A nanobody against a peptidase S24/S26 domain protein

The target was a peptidase S24/S26A/S26B/S26C domain-containing protein from Alphaproteobacteria, possibly a single domain of it: MFLTFYKEAVECGFPSPARDFTEGTIDLNEELIPRPNSTFIVRARGDSMIGSGIYPGDLLIVDRSLSPRNGSIIIAVLDGELSVKGLELNNDQVTLSSSNPNYSDVIVSEEMDFTIWGVCTNVVHNLTSS

The starting binder was a nanobody of 124 residues: QLQLVESGGGLVQAGGSLRLSCTASGRTGAMGWFRQGPGKEREFVASINWSGDSTYYADSVKGRFTISRDNAKNTLYLQMNSLKSEDTAVYYCAKLKRVYGLGEIYSPNGYAVWGKGTRVTVSS

Here is the predicted structure of the unmutated complex.
């Protein structure tokens, strides 16, 4: 589905209408979902990741084909439980962080069943209902 | 440094059984077995998570091979039953990387530490 895309940025302060807006098209599925066969949508619950701009009820675009890296936002499976976490990698130490100071970090030991289900690539936050 | 040492390989007739062991010098997380036949690339055989409640097998060994572990002894096992000549290979145990995605379990690239291997020969 192609939508009109205005290539010039919209100023948040005093916009300048004197610049010509160059019309193009965008397909958000193609823009946000380059690998649809490995991409899934999940709904965020709770407030543990609000410091990363992820609010309760948001949609997360998750790509299961991506290799996770330091700083990735991931869907972690830890001892059979799924959660949204920040991934911190430092000298063989693996830490699962929350973007909320009310939540403690988890240091992943070798004696935990830890798997990364997928890497979060985008958040879709509805501004009309909140 | 984590070290992995396989044992239990040998010569066995088709239809026979062997049990491979892999002793780790320290605690490990998820582990797996791979094998490399003559002129072939390493191929996935089986893997197991730390608790032992999730196991995965290559289609070619399902129902014949069983992966297990004894975490008190830092030891990984592969029970191989109903052996076939195509099971002839050098068998390697390996430790999964601390951080791995879905599907990396089945690939050598998902594994960080490897044993030196133990040879299994199945005679017809």
């Amino acid at each position: 589905m192609f939508l009109t895309f205005y290539k010039e940025a919209v100023e948040c302060g005093f916009p300048s209408p004197a610049r010509d807006f160059t019309e193009g098209t965008i397909d958000l599925n193609e823009e946000l979902i380059p690998r649809p066969n490995s991409t899934f949508i999940v709904r965020a619950r709770g407030d543990s990741m609000i410091g990363s701009g992820i609010y309760p009820g948001d949609l997360l675009i998750v790509d299961r084909s991506l290799s996770p890296r330091n700083g990735s936002i991931i869907i972690a499976v830890l001892d059979g439980e799924l959660s949204v976490k920040g991934l911190e990698l430092n000298n063989d130490q693996v830490t699962l962080s929350s973007s909320n100071p009310n939540y403690s970090d988890v240091i992943v030991s070798e004696e935990m069943d830890f798997t990364i289900w997928g890497v979060c690539t985008n958040v879709v936050h509805n501004l009309t209902s909140s | 440094q984590l070290q992995l040492v396989e044992s239990g390989g040998g010569l066995v007739q088709a239809g026979g059984s062997l049990r491979l062991s892999c002793t780790a010098s320290g605690r490990t997380g998820a582990m797996g077995w791979f094998r490399q036949g003559p002129g072939k690339e390493r191929e996935f055989v089986a893997s197991i998570n730390w608790s032992g409640d999730s196991t995965y097998y290559a289609d070619s060994v399902k129902g014949r091979f069983t992966i297990s572990r004894d975490n008190a002894k830092n030891t990984l096992y592969l029970q191989m039953n109903s052996l076939k000549s195509e099971d002839t290979a050098v068998y390697y145990c390996a430790k999964l990387k601390r951080v791995y995605g879905l599907g990396e379990i089945y690939s050598p690239n998902g594994y960080a530490v490897w044993g030196k291997g133990t040879r299994v020969t199945v005679s017809s």

Residues are numbered sequentially along each chain, without an antibody numbering scheme. Nothing here was measured; every structure and outcome was predicted.

The site on the target combined an acidic loop, carrying E110, E111 and D113, with largely hydrophobic strand residues, including L87, L89, V94, F114 and I116, and a loop spanning R64 to P68. Each variant was made from the best design up to that point, the parent sequence, and compared with it.

T28→K with S51→L was predicted to disfavor complex formation. Binder T28 had only grazed target E110, whereas S51 had hydrogen bonded to target D113 through both backbone and side chain. Leucine lacks the hydroxyl, a plausible cost, but the variant had no reliable pose and the two effects could not be separated.

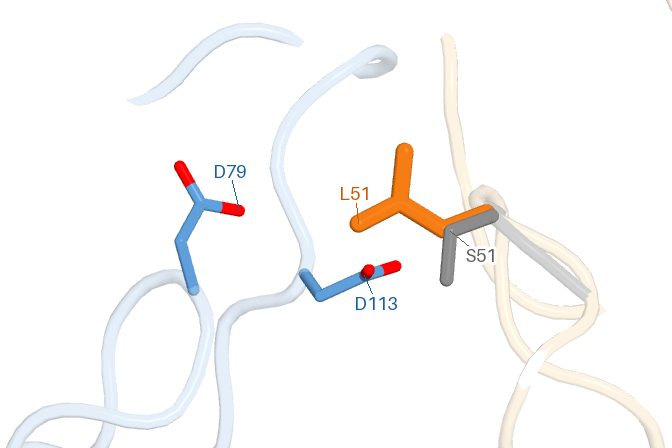
S51→L, laid onto the parent's pose near target D79 and D113, with the old side chain gray, the new one orange and target residues blue. In every panel, a dashed line is a polar contact in that particular model; the text goes by what most predictions agree on, which may be fewer bonds.

For V99→P, the computed verdict was little change, and the edit was not kept. Valine had rested against target P68 and V94; proline lay against L89, F114 and I116. Binder R98 gained packing with target V108 but lost its hydrogen bond to D92. One set of hydrophobic contacts apparently stood in for another.

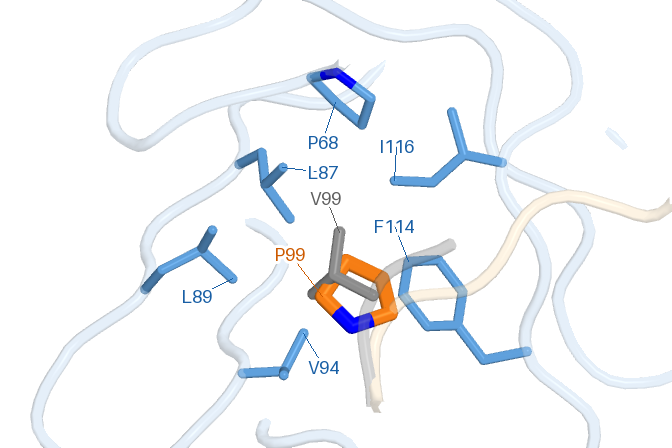
V99→P among target P68, L89, V94, F114 and I116.

Following N49→T, the nanobody was predicted to bind more weakly. Asparagine had packed against target D113. The shorter, branched threonine may have fitted less well there, although the variant could not be placed with confidence.

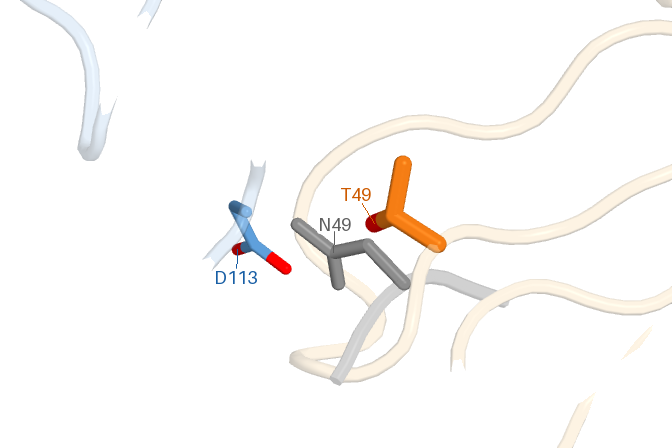
N49→T beside target D113.

The variant carrying T28→Q and Y100→N was modelled as a worse binder. Binder Y100 had hydrogen bonded to the backbone of target F114 and leaned on T115, while T28 had made little contact. Loss of the tyrosine's reach was one possible cause, but no dependable structure emerged to support it.

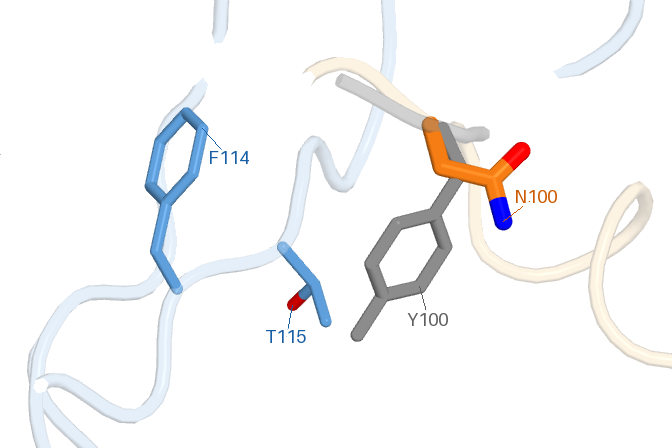
Y100→N with target F114 and T115.

After G101→F and L102→R, the nanobody was expected to bind more loosely. Both original residues had brushed target I116, and the leucine also R64. The new pose was uncertain; crowding by the phenyl ring and repulsion between the new arginine and target R64 were both conceivable.

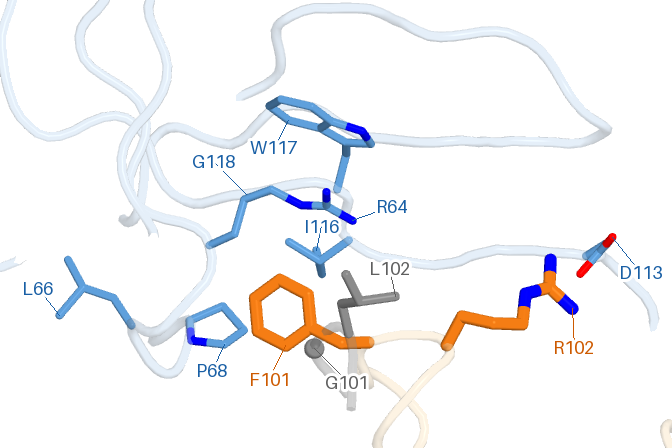
G101→F and L102→R near target R64, P68, I116 and W117.

S51→R with R98→H disfavored the complex in the prediction. Binder R98 had formed a salt bridge with target E110, packed against V94 and E110, and hydrogen bonded to the backbones of D92 and V108. Histidine, shorter and mostly neutral, could hardly do all this, and the S51 hydroxyl that bonded to target D113 was gone too. No trustworthy pose was obtained.

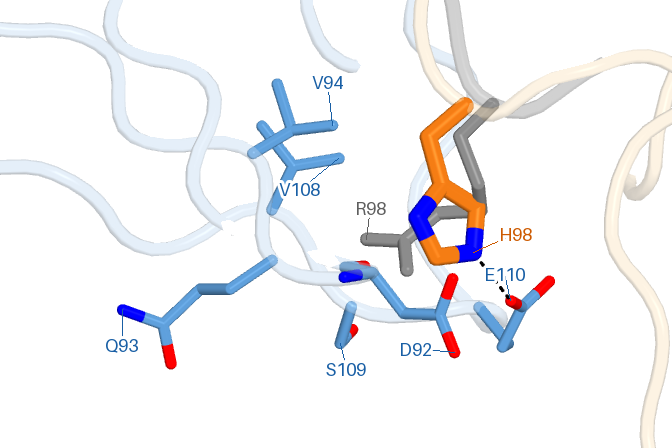
R98→H with target D92, V94, V108 and E110.

R27→K was judged beneficial in the calculation, and this variant became the parent sequence. Lysine kept both the packing and the salt bridge with target E111, while binder V99 gained contact with target I116. Either cation complemented the glutamate, and the local contacts did not explain the preference.

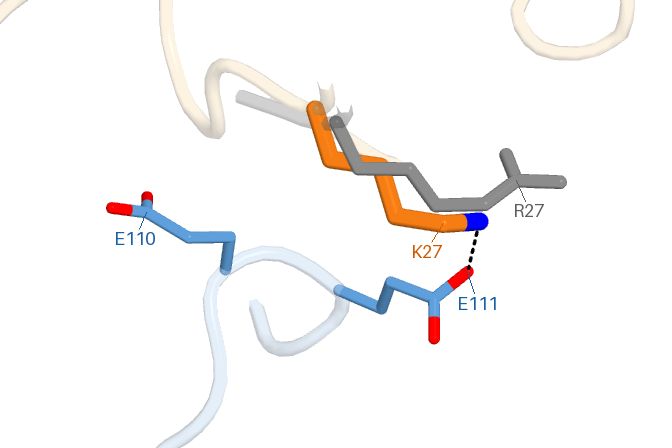
R27→K beside target E110 and E111.

Following S51→D and R98→V, predicted binding was far weaker, with no credible pose. Aspartate put a negative charge where serine had bonded to target D113, and valine could not form the arginine's salt bridge to target E110. Both edits presumably made the binder a poorer match for the acidic loop.

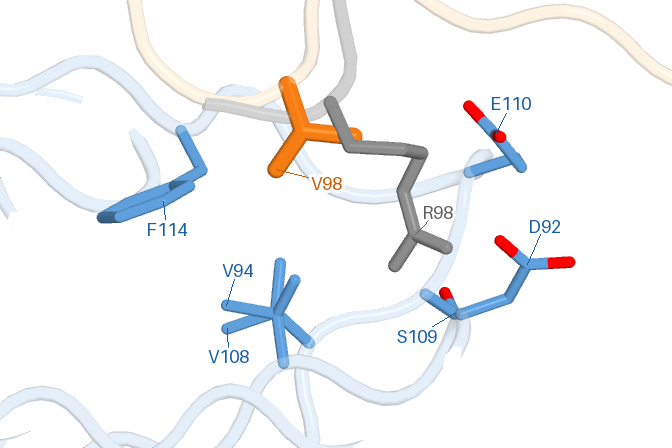
R98→V, laid onto the parent's pose, with target D92, V94, V108 and E110.

The G29→P variant was computed to bind far worse. Glycine had shared a backbone-to-backbone hydrogen bond with target E110. Proline has no amide hydrogen and restricts the main chain, so it may have prevented this close approach, though its own placement remained unresolved.

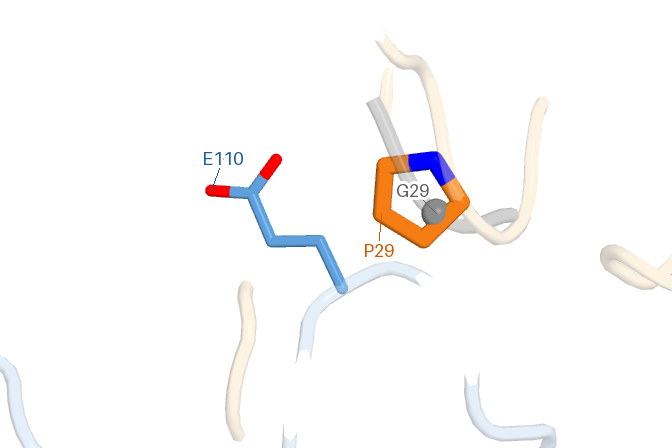
G29→P beside target E110.

After R98→T, looser binding was predicted. Threonine still packed against target V94, but the salt bridge to E110 and the hydrogen bonds to the D92 and V108 backbones disappeared. This single edit suggested that the arginine's long reach and charged tip supplied something that contact with V94 alone could not.

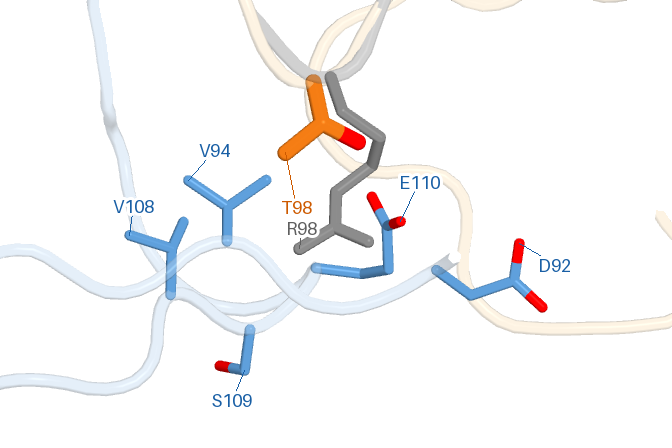
R98→T with target D92, V94, V108 and E110.

T28→V with R98→S was expected to disfavor association. Valine, like threonine before it, only skimmed target E110. Serine lost the arginine's polar bonds and scarcely reached target V94 and F114. Target E110 gained a hydrogen bond from the binder's G29 backbone and packing from W50, apparently too little to compensate.

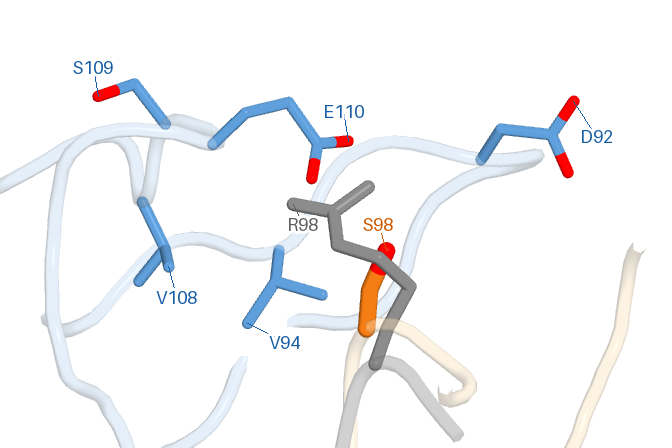
R98→S with target D92, V94, V108 and E110.

For W50→Q with R98→V, the predicted effect was strongly detrimental. Binder W50 had lain against target E111 and bonded through its backbone to D113. The variant, which could not be positioned reliably, gave up that broad ring along with the arginine, and so probably loosened two holds on the acidic loop.

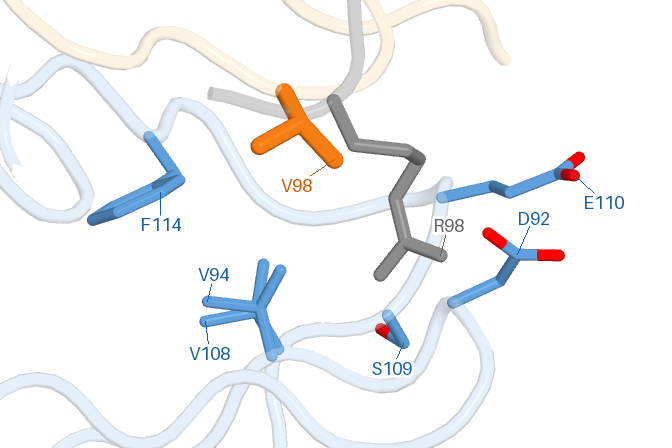
R98→V near target V94, V108, E110 and F114.

Following G101→A and L102→Y, the nanobody was predicted to bind more strongly, and both edits joined K27 in the parent sequence. Glycine had grazed target I116, whereas alanine lay lightly along R64 to P68. Leucine had packed against target T115, whereas tyrosine rested on R64 and made a backbone-to-backbone hydrogen bond with it. Binder V99 gained target L89, while binder Y100 lost its packing with T115 and a backbone bond with I116. The pair seemed to shift this segment profitably toward the target's R64 loop.

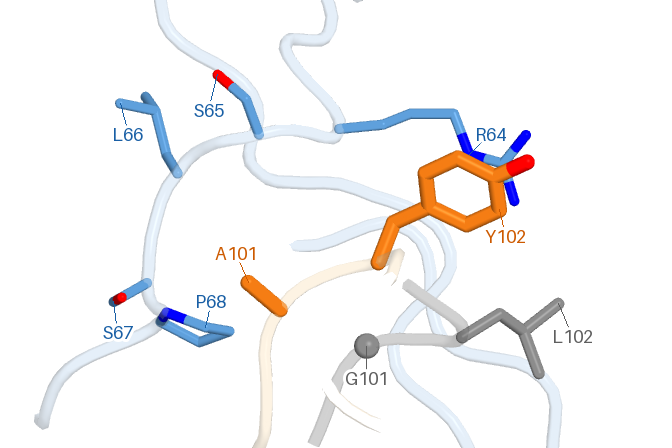
G101→A and L102→Y along target R64 to P68, with the old binder laid onto the new pose.

The A101→Q variant bound about as well as its parent in the model, and alanine was retained. In place of alanine's glancing contacts, glutamine hydrogen bonded to the backbone of target R64 and packed against S65. The cost of ordering and desolvating a flexible polar side chain may have cancelled that gain.

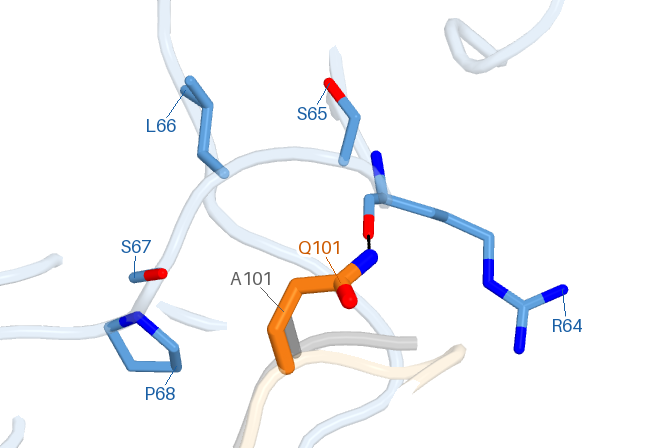
A101→Q along target R64 to P68.

After K27→R and W50→R, the nanobody was expected to bind far more loosely, and its pose was undetermined. Both original residues had packed against target E111, with K27 forming a salt bridge and W50 bonding to its backbone. Arginine at binder position 27 had supported a defined complex in the starting design, so loss of the tryptophan was the likelier main cause. Positive charge seemed no substitute for the ring, even beside an acidic loop.

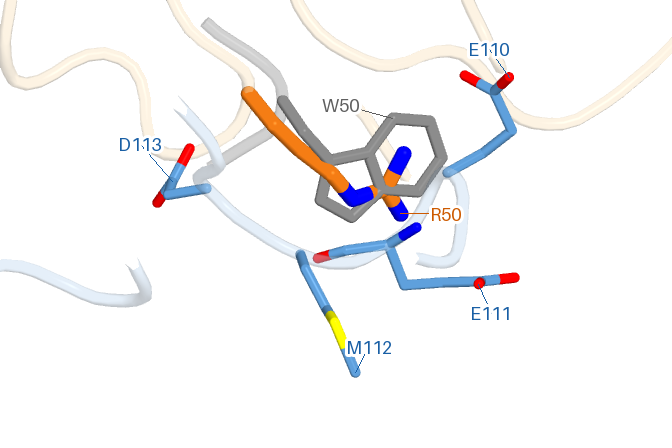
W50→R beside target E110 to D113.

V99→Y was predicted to disfavor complex formation. Valine had fitted against target P68, L89 and I116, of which tyrosine kept only L89. Together with the earlier tolerance of proline, this suggested that the patch suited a compact nonpolar side chain better than a large aromatic one.

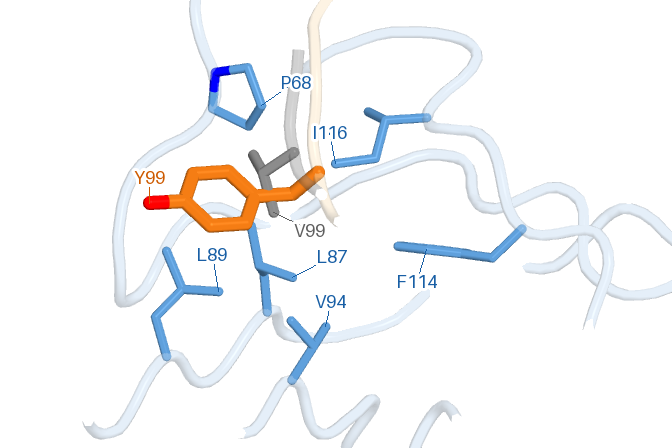
V99→Y among target P68, L87, L89 and I116.

For D53→S with Y102→N, the computed verdict was beneficial, and both edits were kept. Serine removed a negative charge close to target D113 and made only slight contact there. Asparagine gave up the tyrosine's packing against target R64 but hydrogen bonded to the backbones of R64 and W117, while binder A101 settled against target S67. Relief of repulsion and the new bonds were both plausible contributors, and neither was tested alone.

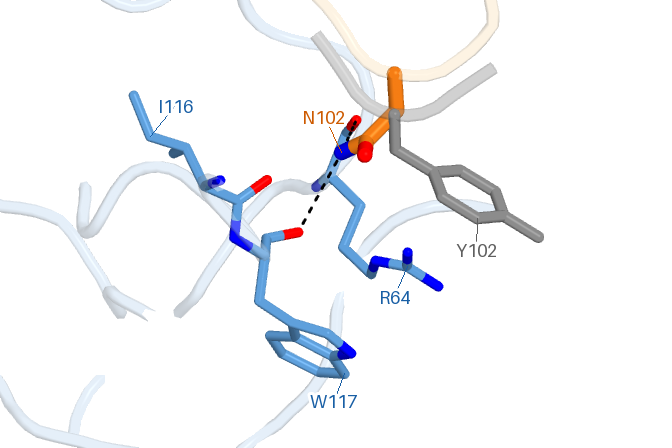
Y102→N with target R64, I116 and W117.

That variant was the best overall, differing from the start by R27→K, D53→S, G101→A and L102→N. It ranked far above the starting design in the predictions, and its interface was modelled with moderate confidence.

Its sequence was: QLQLVESGGGLVQAGGSLRLSCTASGKTGAMGWFRQGPGKEREFVASINWSGSSTYYADSVKGRFTISRDNAKNTLYLQMNSLKSEDTAVYYCAKLKRVYANGEIYSPNGYAVWGKGTRVTVSS

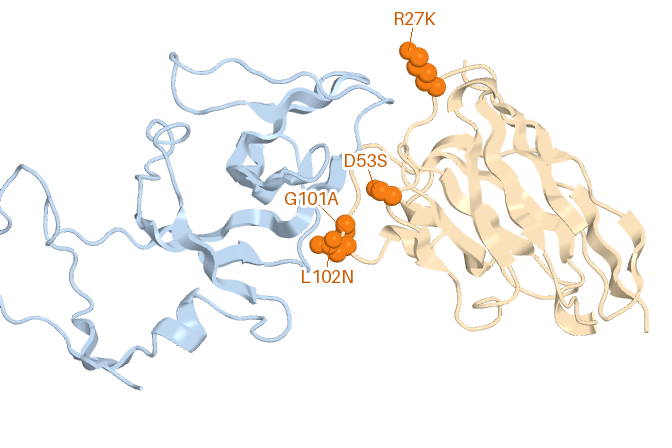
The final complex, with the target pale blue, the binder pale orange and the side chains that differ from the start shown as orange spheres.

The predictions favored a binder that met the target's acidic loop with well-placed cations and hydrogen bonds. Binder R98 and K95 paired with target E110, and lysine was preferred to arginine at position 27, opposite E111. The favored designs also kept glycine at 29 for its backbone bond to target E110, tryptophan at 50 against E111, and the small polar N49 and S51 against D113. Beyond that loop, they carried a compact hydrophobic residue at 99 against target P68, L87, L89 and I116. Alanine at 101, asparagine at 102 bonding to the target backbone, and neutral serine at 53 were favored too, although each arrived as part of a pair.

The predictions argued against shortening binder R98, or placing proline at 29, threonine at 49 or tyrosine at 99. On the less direct evidence of paired edits, they also discouraged replacing binder W50 or S51, and putting acidic side chains near target D113.